Mutating a minibinder against an archaeal tRNA-specific adenosine deaminase

The surface this binder covers consists mainly of the target's first helix and a neighboring strand, where hydrophobic side chains lie among many charged ones. The target is a tRNA-specific adenosine deaminase from Archaea. The binder has 66 residues in three helices, the first two of which face the target.

Target sequence: MEKKFMRLAIDEALFGVRHKHGAPFGAVIAKNGKVIASEHNHVLKNNDPTAHAEIVVIRKAAKKLGTIDLSDCEIYSNCEPCPMCFSAIHWAKIKKIYFGAKIADAKKLGFGELEISNSKMKSLGKSKVKVVPGVMRKECLKPFKEFAKSGLDFY

Starting binder: MSEEEEYLEAFLDLRVSEAVDNGDLSEEGLKALREELKLRAENLGVDVDEFVDRGMERFIEKIRER

Co-folded model of the target and the binder:
Amino acid sequence: MEKKFMRLAIDEALFGVRHKHGAPFGAVIAKNGKVIASEHNHVLKNNDPTAHAEIVVIRKAAKKLGTIDLSDCEIYSNCEPCPMCFSAIHWAKIKKIYFGAKIADAKKLGFGELEISNSKMKSLGKSKVKVVPGVMRKECLKPFKEFAKSGLDFY
Amino acid sequence: MSEEEEYLEAFLDLRVSEAVDNGDLSEEGLKALREELKLRAENLGVDVDEFVDRGMERFIEKIRER
């Protein structure tokens, strides 16, 4: 677990909010202690309701590595992946998820969250992915606070 | 080197490496890279001119090494 990779995910989320690219989410994919890709939510920028940070970064990492198999990679997200993104992480075979903020925190911002935790997704789907919650939680909430002040509204 | 300086160097290396992989040496490409570095420096709260100049120098060095 590398704190600098979560810091990079947080910086991505802040960048995306400040430039109105989308919701306050950032993600990093790393392999063997090196960053492969870093991205943030592009839902507003791309007019794509599925362009979550995790989706965008998975696509970028797979393209850069020339493979659909990310089994030697880990993902750092400032927020617990939603069920769509958890499923994408599972399909990519990513071995571990680190996150700080939870789906419940995102719900407080007014997002229409699909309220299924990663632990519940893992157990019901029998996924082998490792889920590591609470990583730099206070720092991971920073982009949420910035977003709340921005007046940007997904409603 | 401090932990902050190490992070900033790694951050800059990531952005420059992505630009080198794209390989866009056109006037538009260099202007886009300079603008990207400016926006990232502002987001990080660091000296904008210094960060951008360092990034552009590193980009040119890596391109010449190819």

All structures and binding effects here are computed rather than measured, and they may be mistaken. Each mutant is made from the current lead, the best design up to that point, and is compared with it. Mutated positions always belong to the binder.

Mutant 1. What does Y to L at position 7, in helix 1, do to the starting design? Prediction: the mutant is expected to be a weaker binder and is set aside. The binder's Y7 lies against the target's R7 and L8 and hydrogen bonds to the target's D11. With leucine, the complex cannot be modelled reliably. Leucine keeps the hydrophobic character but has neither a ring nor a hydroxyl, which suggests that this partly polar site needs more than a greasy side chain.

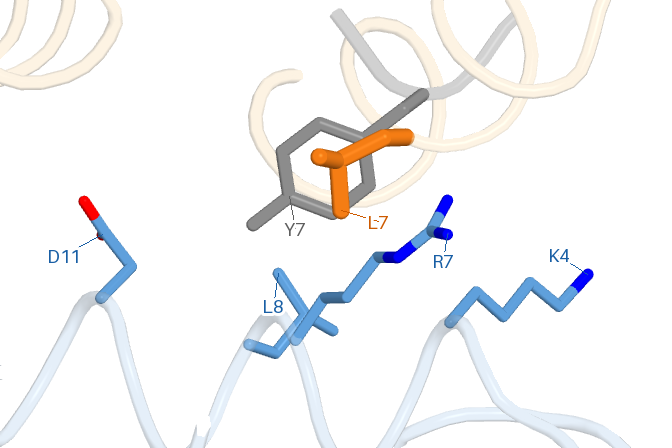
Y to L at position 7 beside the target's K4, R7, L8 and D11, with the old side chain gray, the new one orange and target residues blue. In every panel, a dashed line is a polar contact in that particular model; the text goes by what most predictions agree on, which may be fewer bonds.

Mutant 2. How does F to M at position 11, one turn along helix 1, compare? Prediction: it ranks about level with the current lead, so phenylalanine stays. Both side chains rest against the target's L8. A flexible hydrophobic chain can apparently make this contact as well as a ring does.

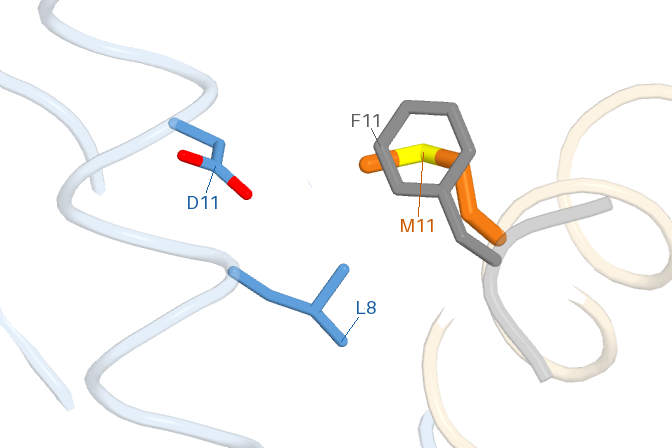
F to M at position 11 beside the target's L8 and D11.

Mutant 3. What follows from R to H at position 40, in helix 2? Prediction: the mutant ranks far lower and is dropped. The binder's R40 forms a salt bridge with the target's E12 and leans on the target's F15, while the histidine mutant finds no dependable placement. Histidine is shorter and mostly uncharged, so it probably cannot replace arginine along this acidic stretch of helix.

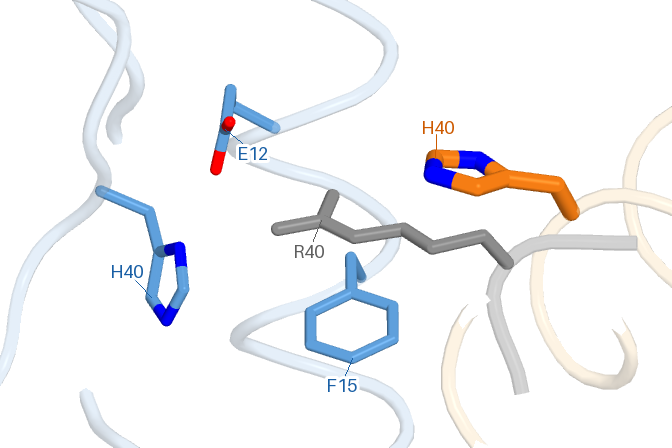
R to H at position 40, overlaid on the earlier pose, with the target's E12, F15 and its own H40.

Mutant 4. What happens with L to Y at position 39, also in helix 2? Prediction: this is expected to be a stronger binder, and it becomes the current lead. Leucine touches the target's F15 and H19. Tyrosine lies against the target's F15 and R18 and hydrogen bonds to the backbone of that F15. The whole binder shifts as well. Its E3 pairs with the target's K3, its A10 meets the target's K4, and its R40 pairs with the target's D11. Meanwhile its E4 loses a salt bridge to the target's R7, and its R15 lets go of the target's E12 and S38. A broad ring with a polar tip plausibly suits this site, though the new pose may share the credit.

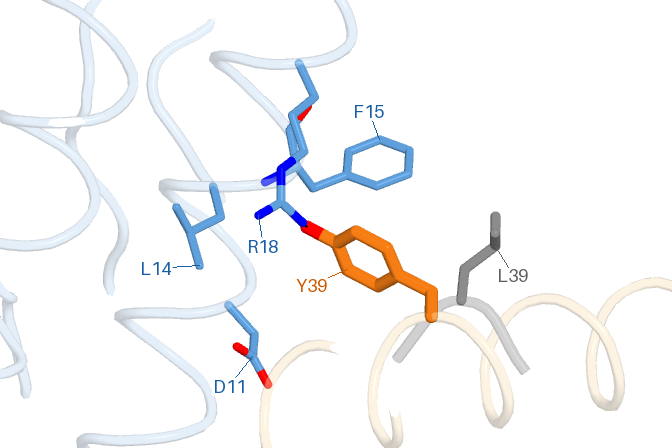
L to Y at position 39, with the two binders overlaid, beside the target's D11, L14, F15 and R18.

Mutant 5. What is the joint effect of K to R at position 31, Y to F at position 39 and L to F at position 44, all in helix 2? Prediction: a much weaker binder is expected, and none of the three is kept. In the current lead, K31 has no lasting hold on the target, Y39 hydrogen bonds to the target's F15 backbone, and L44 only grazes the target's R7. The mutant's position on the target is uncertain. Losing the hydroxyl at 39 or adding bulk at 44 could be responsible, but the effects cannot be separated.

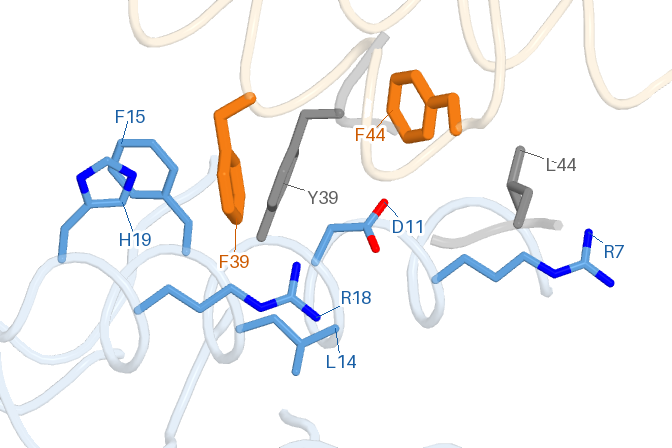
Y to F at position 39 and L to F at position 44, with the target's R7, D11, L14, F15, R18 and H19.

Mutant 6. Where does R to M at position 15, in helix 1, leave the design? Prediction: it ranks far higher and takes over as the current lead. Neither the arginine, in the shifted pose, nor the methionine holds a steady contact with the target. The differences lie elsewhere: the binder's L14 gains the target's L8 and S38, and the binder's E36 meets the target's F15. The binder's A10 leaves the target's K4, and its Y39 gives up both the packing and the hydrogen bond with the target's F15. Removing a charge with no target partner may let helix 1 settle better, but the contacts at position 15 do not explain the gain.

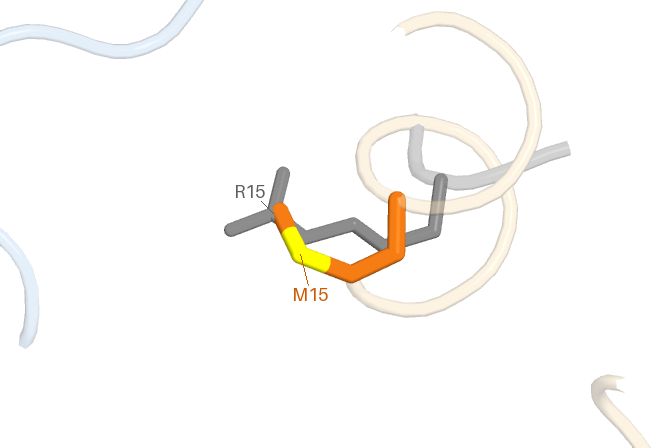
R to M at position 15, with no target residue near enough to draw.

Mutant 7. Does E to R at position 65, in helix 3, make a difference? Prediction: the ranking is essentially unchanged, and the current lead stands. Neither side chain engages the target, which fits the small effect of reversing this charge.

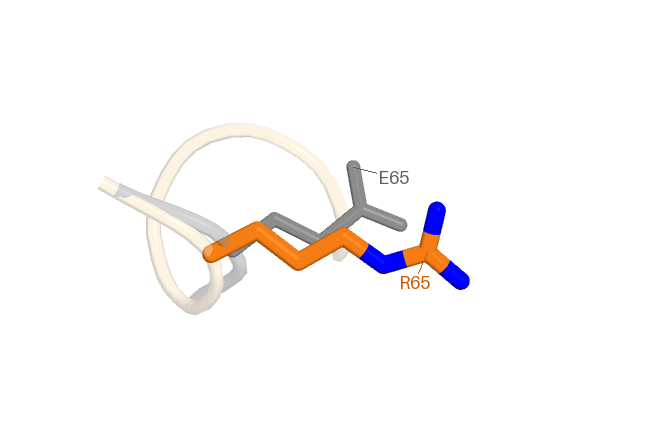
E to R at position 65, with no target residue in drawing range.

Mutant 8. How do Y to Q at position 7, A to S at position 10 and L to M at position 14 fare together in helix 1? Prediction: the mutant ranks far below the current lead and is discarded. The binder's Y7 spans the target's R7, L8 and D11, and its A10 brushes the target's K4, F5, L8 and V35. Its L14 nestles among the target's L8, V35, A37 and S38. No trustworthy complex emerges for the mutant. All three mutations alter the face that covers the target's L8, so this result cannot single one out.

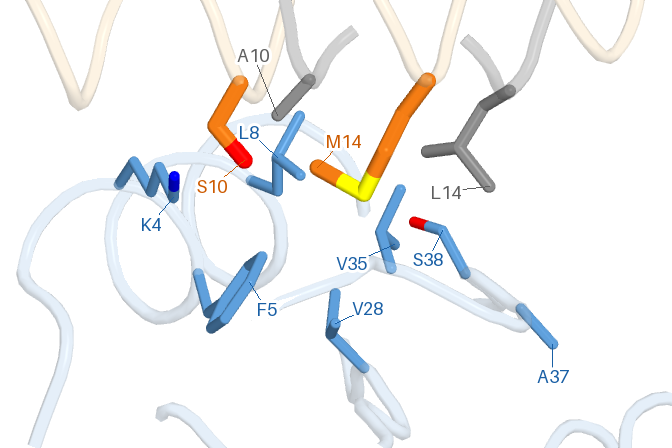
L to M at position 14 and A to S at position 10, overlaid on the earlier pose, with the target's K4, F5, L8, V28, V35, A37 and S38.

Mutant 9. What comes of E to N at position 36, in helix 2? Prediction: the mutant is expected to be a weaker binder, so glutamate remains. The binder's E36 lies against the target's F15 and forms a salt bridge with the target's R18. Asparagine, shorter and neutral, keeps neither contact. The binder's Y39 gains hydrogen bonds to the target's backbone at D11 and F15, and its A10 regains the target's K4, but its L14 loses the target's L8, A37 and S38. The new contacts seem not to repay the lost charge pair and packing.

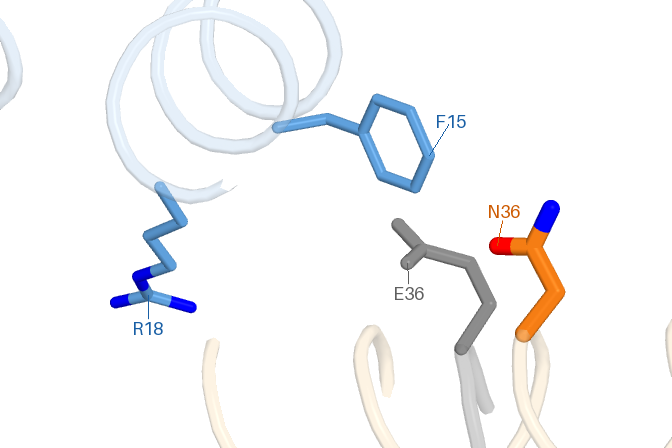
E to N at position 36 beside the target's F15 and R18.

Mutant 10. What about R to K at position 54, in helix 3? Prediction: the two designs rank about equally, and the mutation is not adopted. The positive charge is preserved, and neither residue has a steady partner on the target.

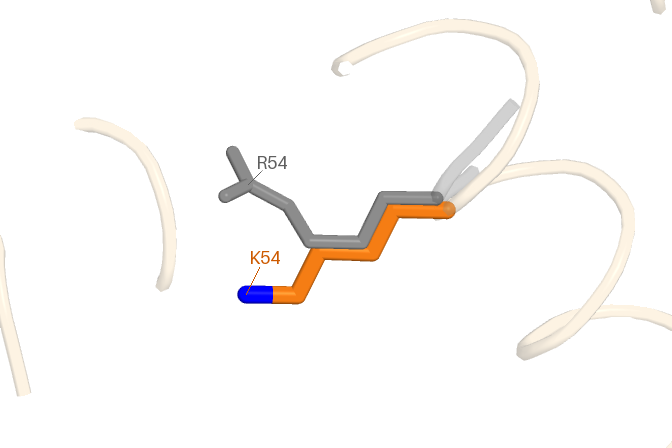
R to K at position 54, with no target residue close enough to show.

Mutant 11. What results from D to N at position 13, L to K at position 14 and E to Q at position 18, all in helix 1? Prediction: the combination ranks much lower and is left behind. The binder's D13 just skims the target's V35, its L14 fills the hydrophobic patch beside that valine, and its E18 pairs with the target's K60. The mutant has no reliable docked arrangement. A charge on the hydrophobic patch and the removal of a salt-bridging acid are both plausible costs, though neither is isolated here.

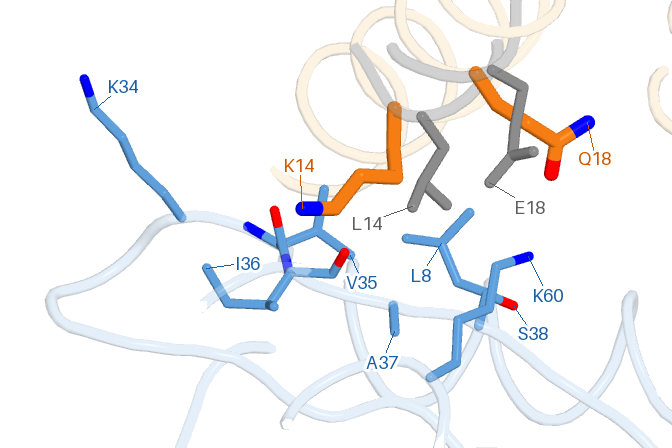
L to K at position 14 and E to Q at position 18, overlaid on the earlier pose, with the target's L8, K34, V35, I36, A37, S38 and K60.

Mutant 12. How does the design respond to E to K at position 42, in helix 2? Prediction: its rank stays about the same, and the current lead is retained. Although this helix is part of the interface, neither residue at 42 makes a lasting contact with the target.

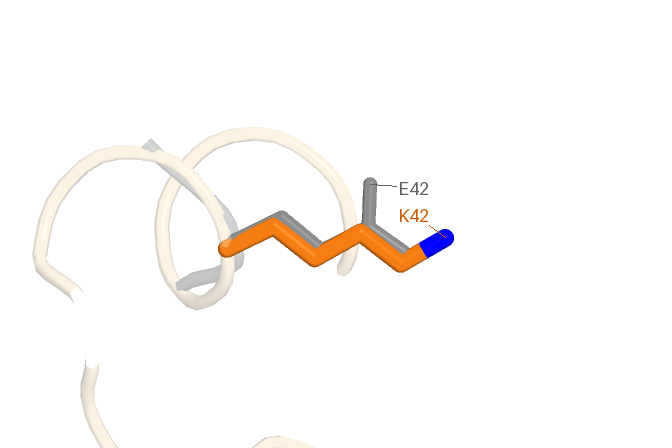
E to K at position 42, with no target residue near enough to appear.

Mutant 13. What does L to H at position 14, in helix 1, bring? Prediction: a far weaker binder is expected, and leucine stays. The leucine fits against the target's L8, V35, A37 and S38, whereas the histidine mutant cannot be placed with confidence. A flat, polar ring is probably a poor match for this largely nonpolar patch.

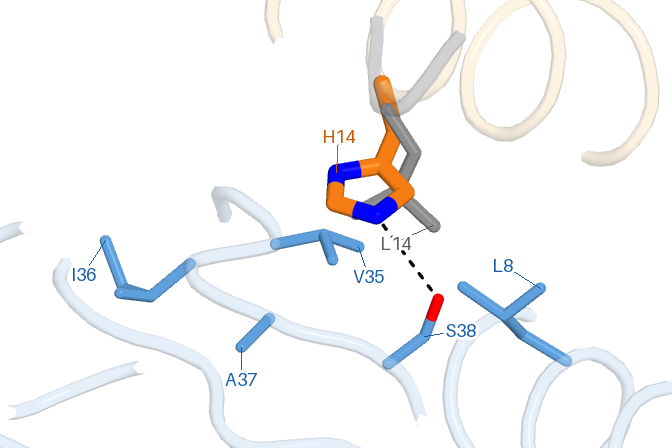
L to H at position 14 among the target's L8, V35, I36, A37 and S38.

Mutant 14. How does E to L at position 36, in helix 2, turn out? Prediction: it ranks far lower and is not kept. Glutamate contacts the target's F15 and R18, and with leucine the modelled binding mode becomes uncertain. Leucine could in principle lie against a phenylalanine, but it cannot pair with an arginine. Since asparagine also ranks lower, the negative charge looks important here.

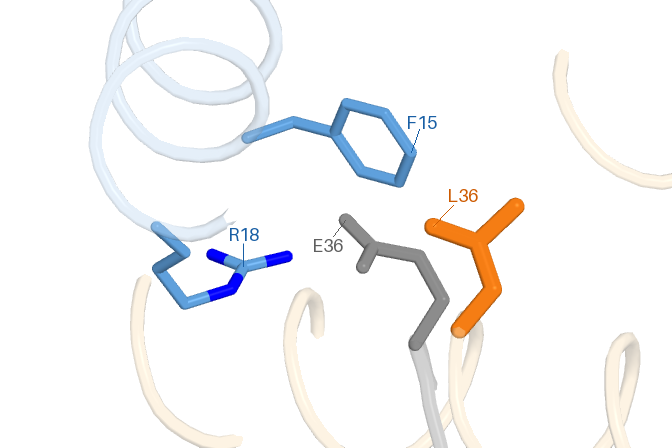
E to L at position 36, overlaid on the earlier pose, beside the target's F15 and R18.

Mutant 15. What is the effect of Y to L at position 39, which restores the starting residue in helix 2? Prediction: the mutant is expected to be a much weaker binder, so tyrosine is retained. In the current lead, Y39 lies against the target's R18, which leucine hardly reaches. The binder's E36 loses its salt bridge to that arginine, and its L14 loses the target's L8. New contacts from the binder's A10 and R40, to the target's K4 and D11 respectively, do not compensate. The ring may help hold the target's R18 in place for its acidic partner.

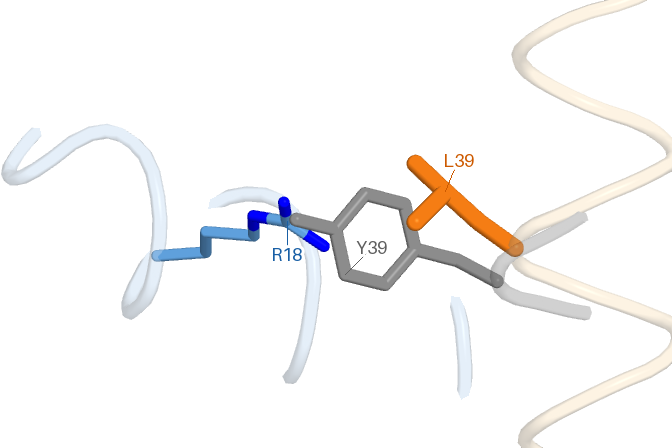
Y to L at position 39 beside the target's R18.

Mutant 16. Where does Y to H at position 7, in helix 1, rank? Prediction: it ranks far lower, and the current lead is unchanged. Tyrosine covers the target's R7 and L8 and hydrogen bonds to the target's D11, while histidine yields no convincing complex. Histidine has a ring and can form hydrogen bonds, but it is shorter and more polar. Taken with the leucine result, this suggests that the site needs tyrosine's combination of reach, nonpolar surface and hydroxyl.

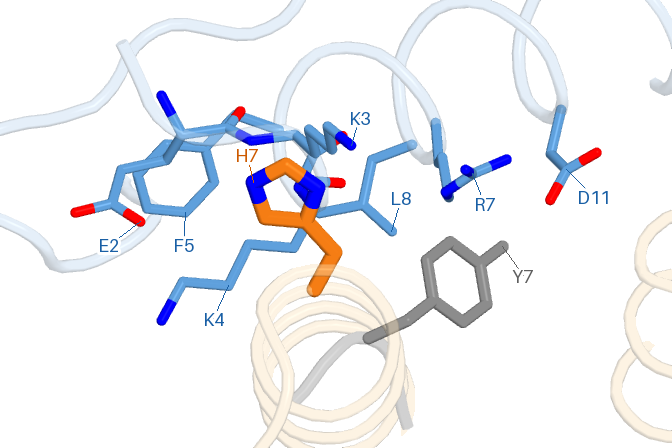
Y to H at position 7, overlaid on the earlier pose, with the target's E2, K3, K4, F5, R7, L8 and D11.

Mutant 17. What do E to K at position 42, E to R at position 65 and R to Q at position 66, the last residue, do together? Prediction: the mutant ranks higher and becomes the current lead, with all three carried forward. None of these positions has a steady target contact before or after, so the contacts do not account for the gain. The first two mutations each make little difference alone, and the third is not tested separately. The binder's less negative overall charge might contribute, but that is conjecture.

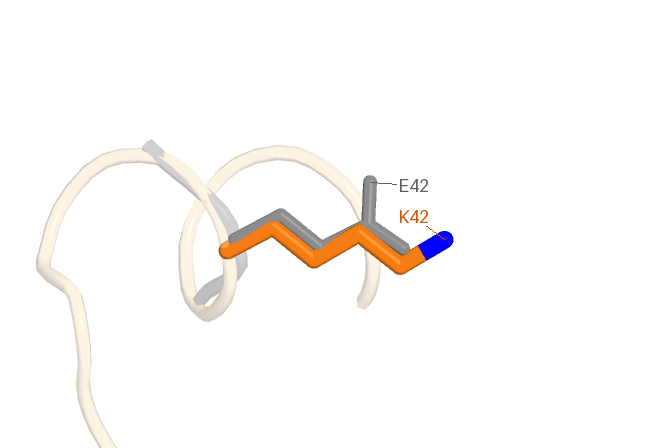
E to K at position 42, with no target residue within drawing distance.

Mutant 18. What happens with L to M at position 14, in helix 1, on its own? Prediction: this is expected to be a far weaker binder, and it is dropped. Leucine sits among the target's L8, V35, A37 and S38, and methionine leaves the complex without a dependable pose. Methionine is hydrophobic too, but longer and unbranched at that point in the chain. With histidine also failing, the patch appears to select for leucine's shape as well as its nonpolar character.

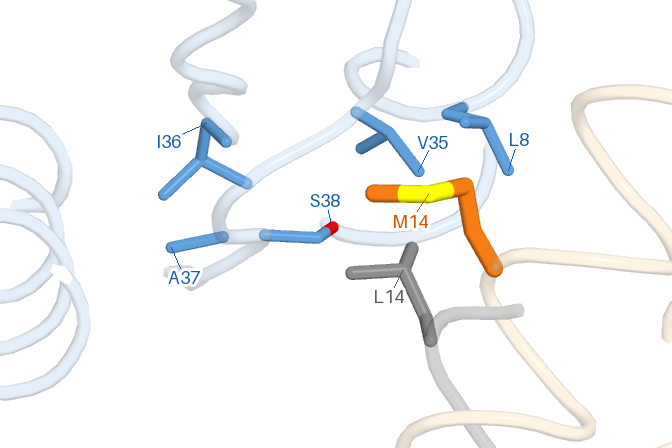
L to M at position 14, overlaid on the earlier pose, with the target's L8, V35, I36, A37 and S38.

Mutant 19. What does Y to D at position 39, in helix 2, produce? Prediction: the mutant ranks far below the current lead, which keeps its tyrosine. The ring lies against the target's R18, but aspartate makes no steady contact, despite a charge opposite to arginine's. The binder's N43 gains a hydrogen bond to that arginine and loses one to the target's K142. Salt bridges also disappear, from the binder's E36 to the target's R18 and from the binder's E18 to the target's K64. Like leucine, aspartate probably lacks the reach and flat surface this site favors.

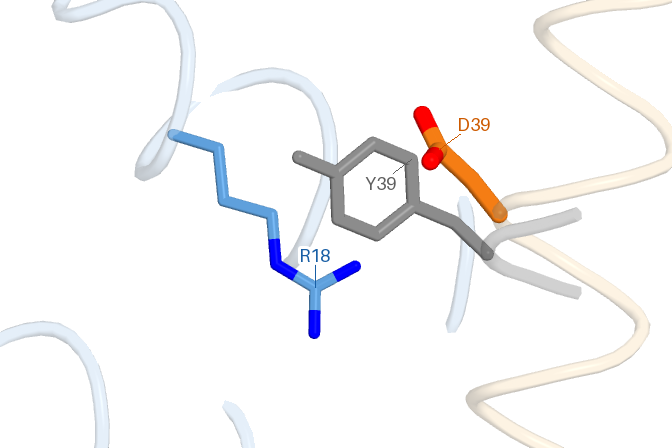
Y to D at position 39 beside the target's R18.

The best design overall is mutant 17. It carries R to M at position 15, L to Y at position 39, E to K at position 42, E to R at position 65 and R to Q at position 66. It ranks far higher than the starting design, and its interface is predicted with confidence.

Final binder: MSEEEEYLEAFLDLMVSEAVDNGDLSEEGLKALREELKYRAKNLGVDVDEFVDRGMERFIEKIRRQ

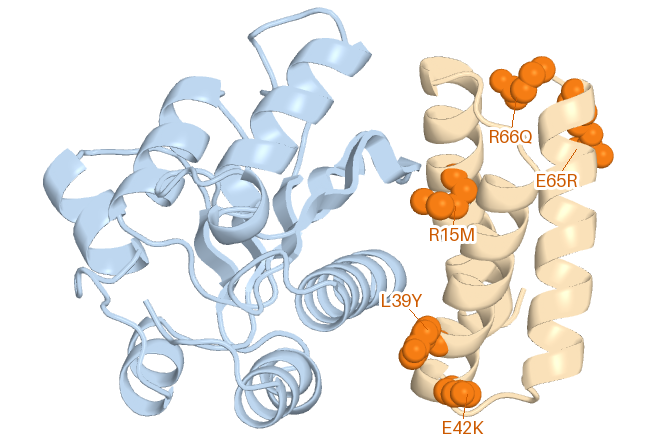
The whole final complex, with the target pale blue, the binder pale orange and the side chains that differ from the start as orange spheres.

What does this target want from a binder? In helix 1, the predictions favor tyrosine at position 7, covering the target's R7 and L8 and hydrogen bonding to its D11. They favor leucine at position 14, fitted against the target's L8, V35, A37 and S38. Position 11 accepts either phenylalanine or methionine against the target's L8. At position 15, methionine is preferred to an arginine that has lost its target partners.

In helix 2, the predictions favor glutamate at position 36 and tyrosine at position 39, which together engage the target's R18. Arginine at position 40, which ends up against the target's D11, is preferred to histidine in the starting design. Other modelled contacts are not tested individually: the binder's E3 pairs with the target's K3, its S17 and E18 engage the target's K64, and its E18 also pairs with the target's K60. The binder's N43 hydrogen bonds to the target's D11 and K142, and its L44 rests on the target's R7.

The predictions argue against shorter side chains at positions 7 and 39, against removing the acid at 36, and against replacing the leucine at 14, even with methionine. Positions 42, 54 and 65 make no steady target contact and tolerate the single mutations tried.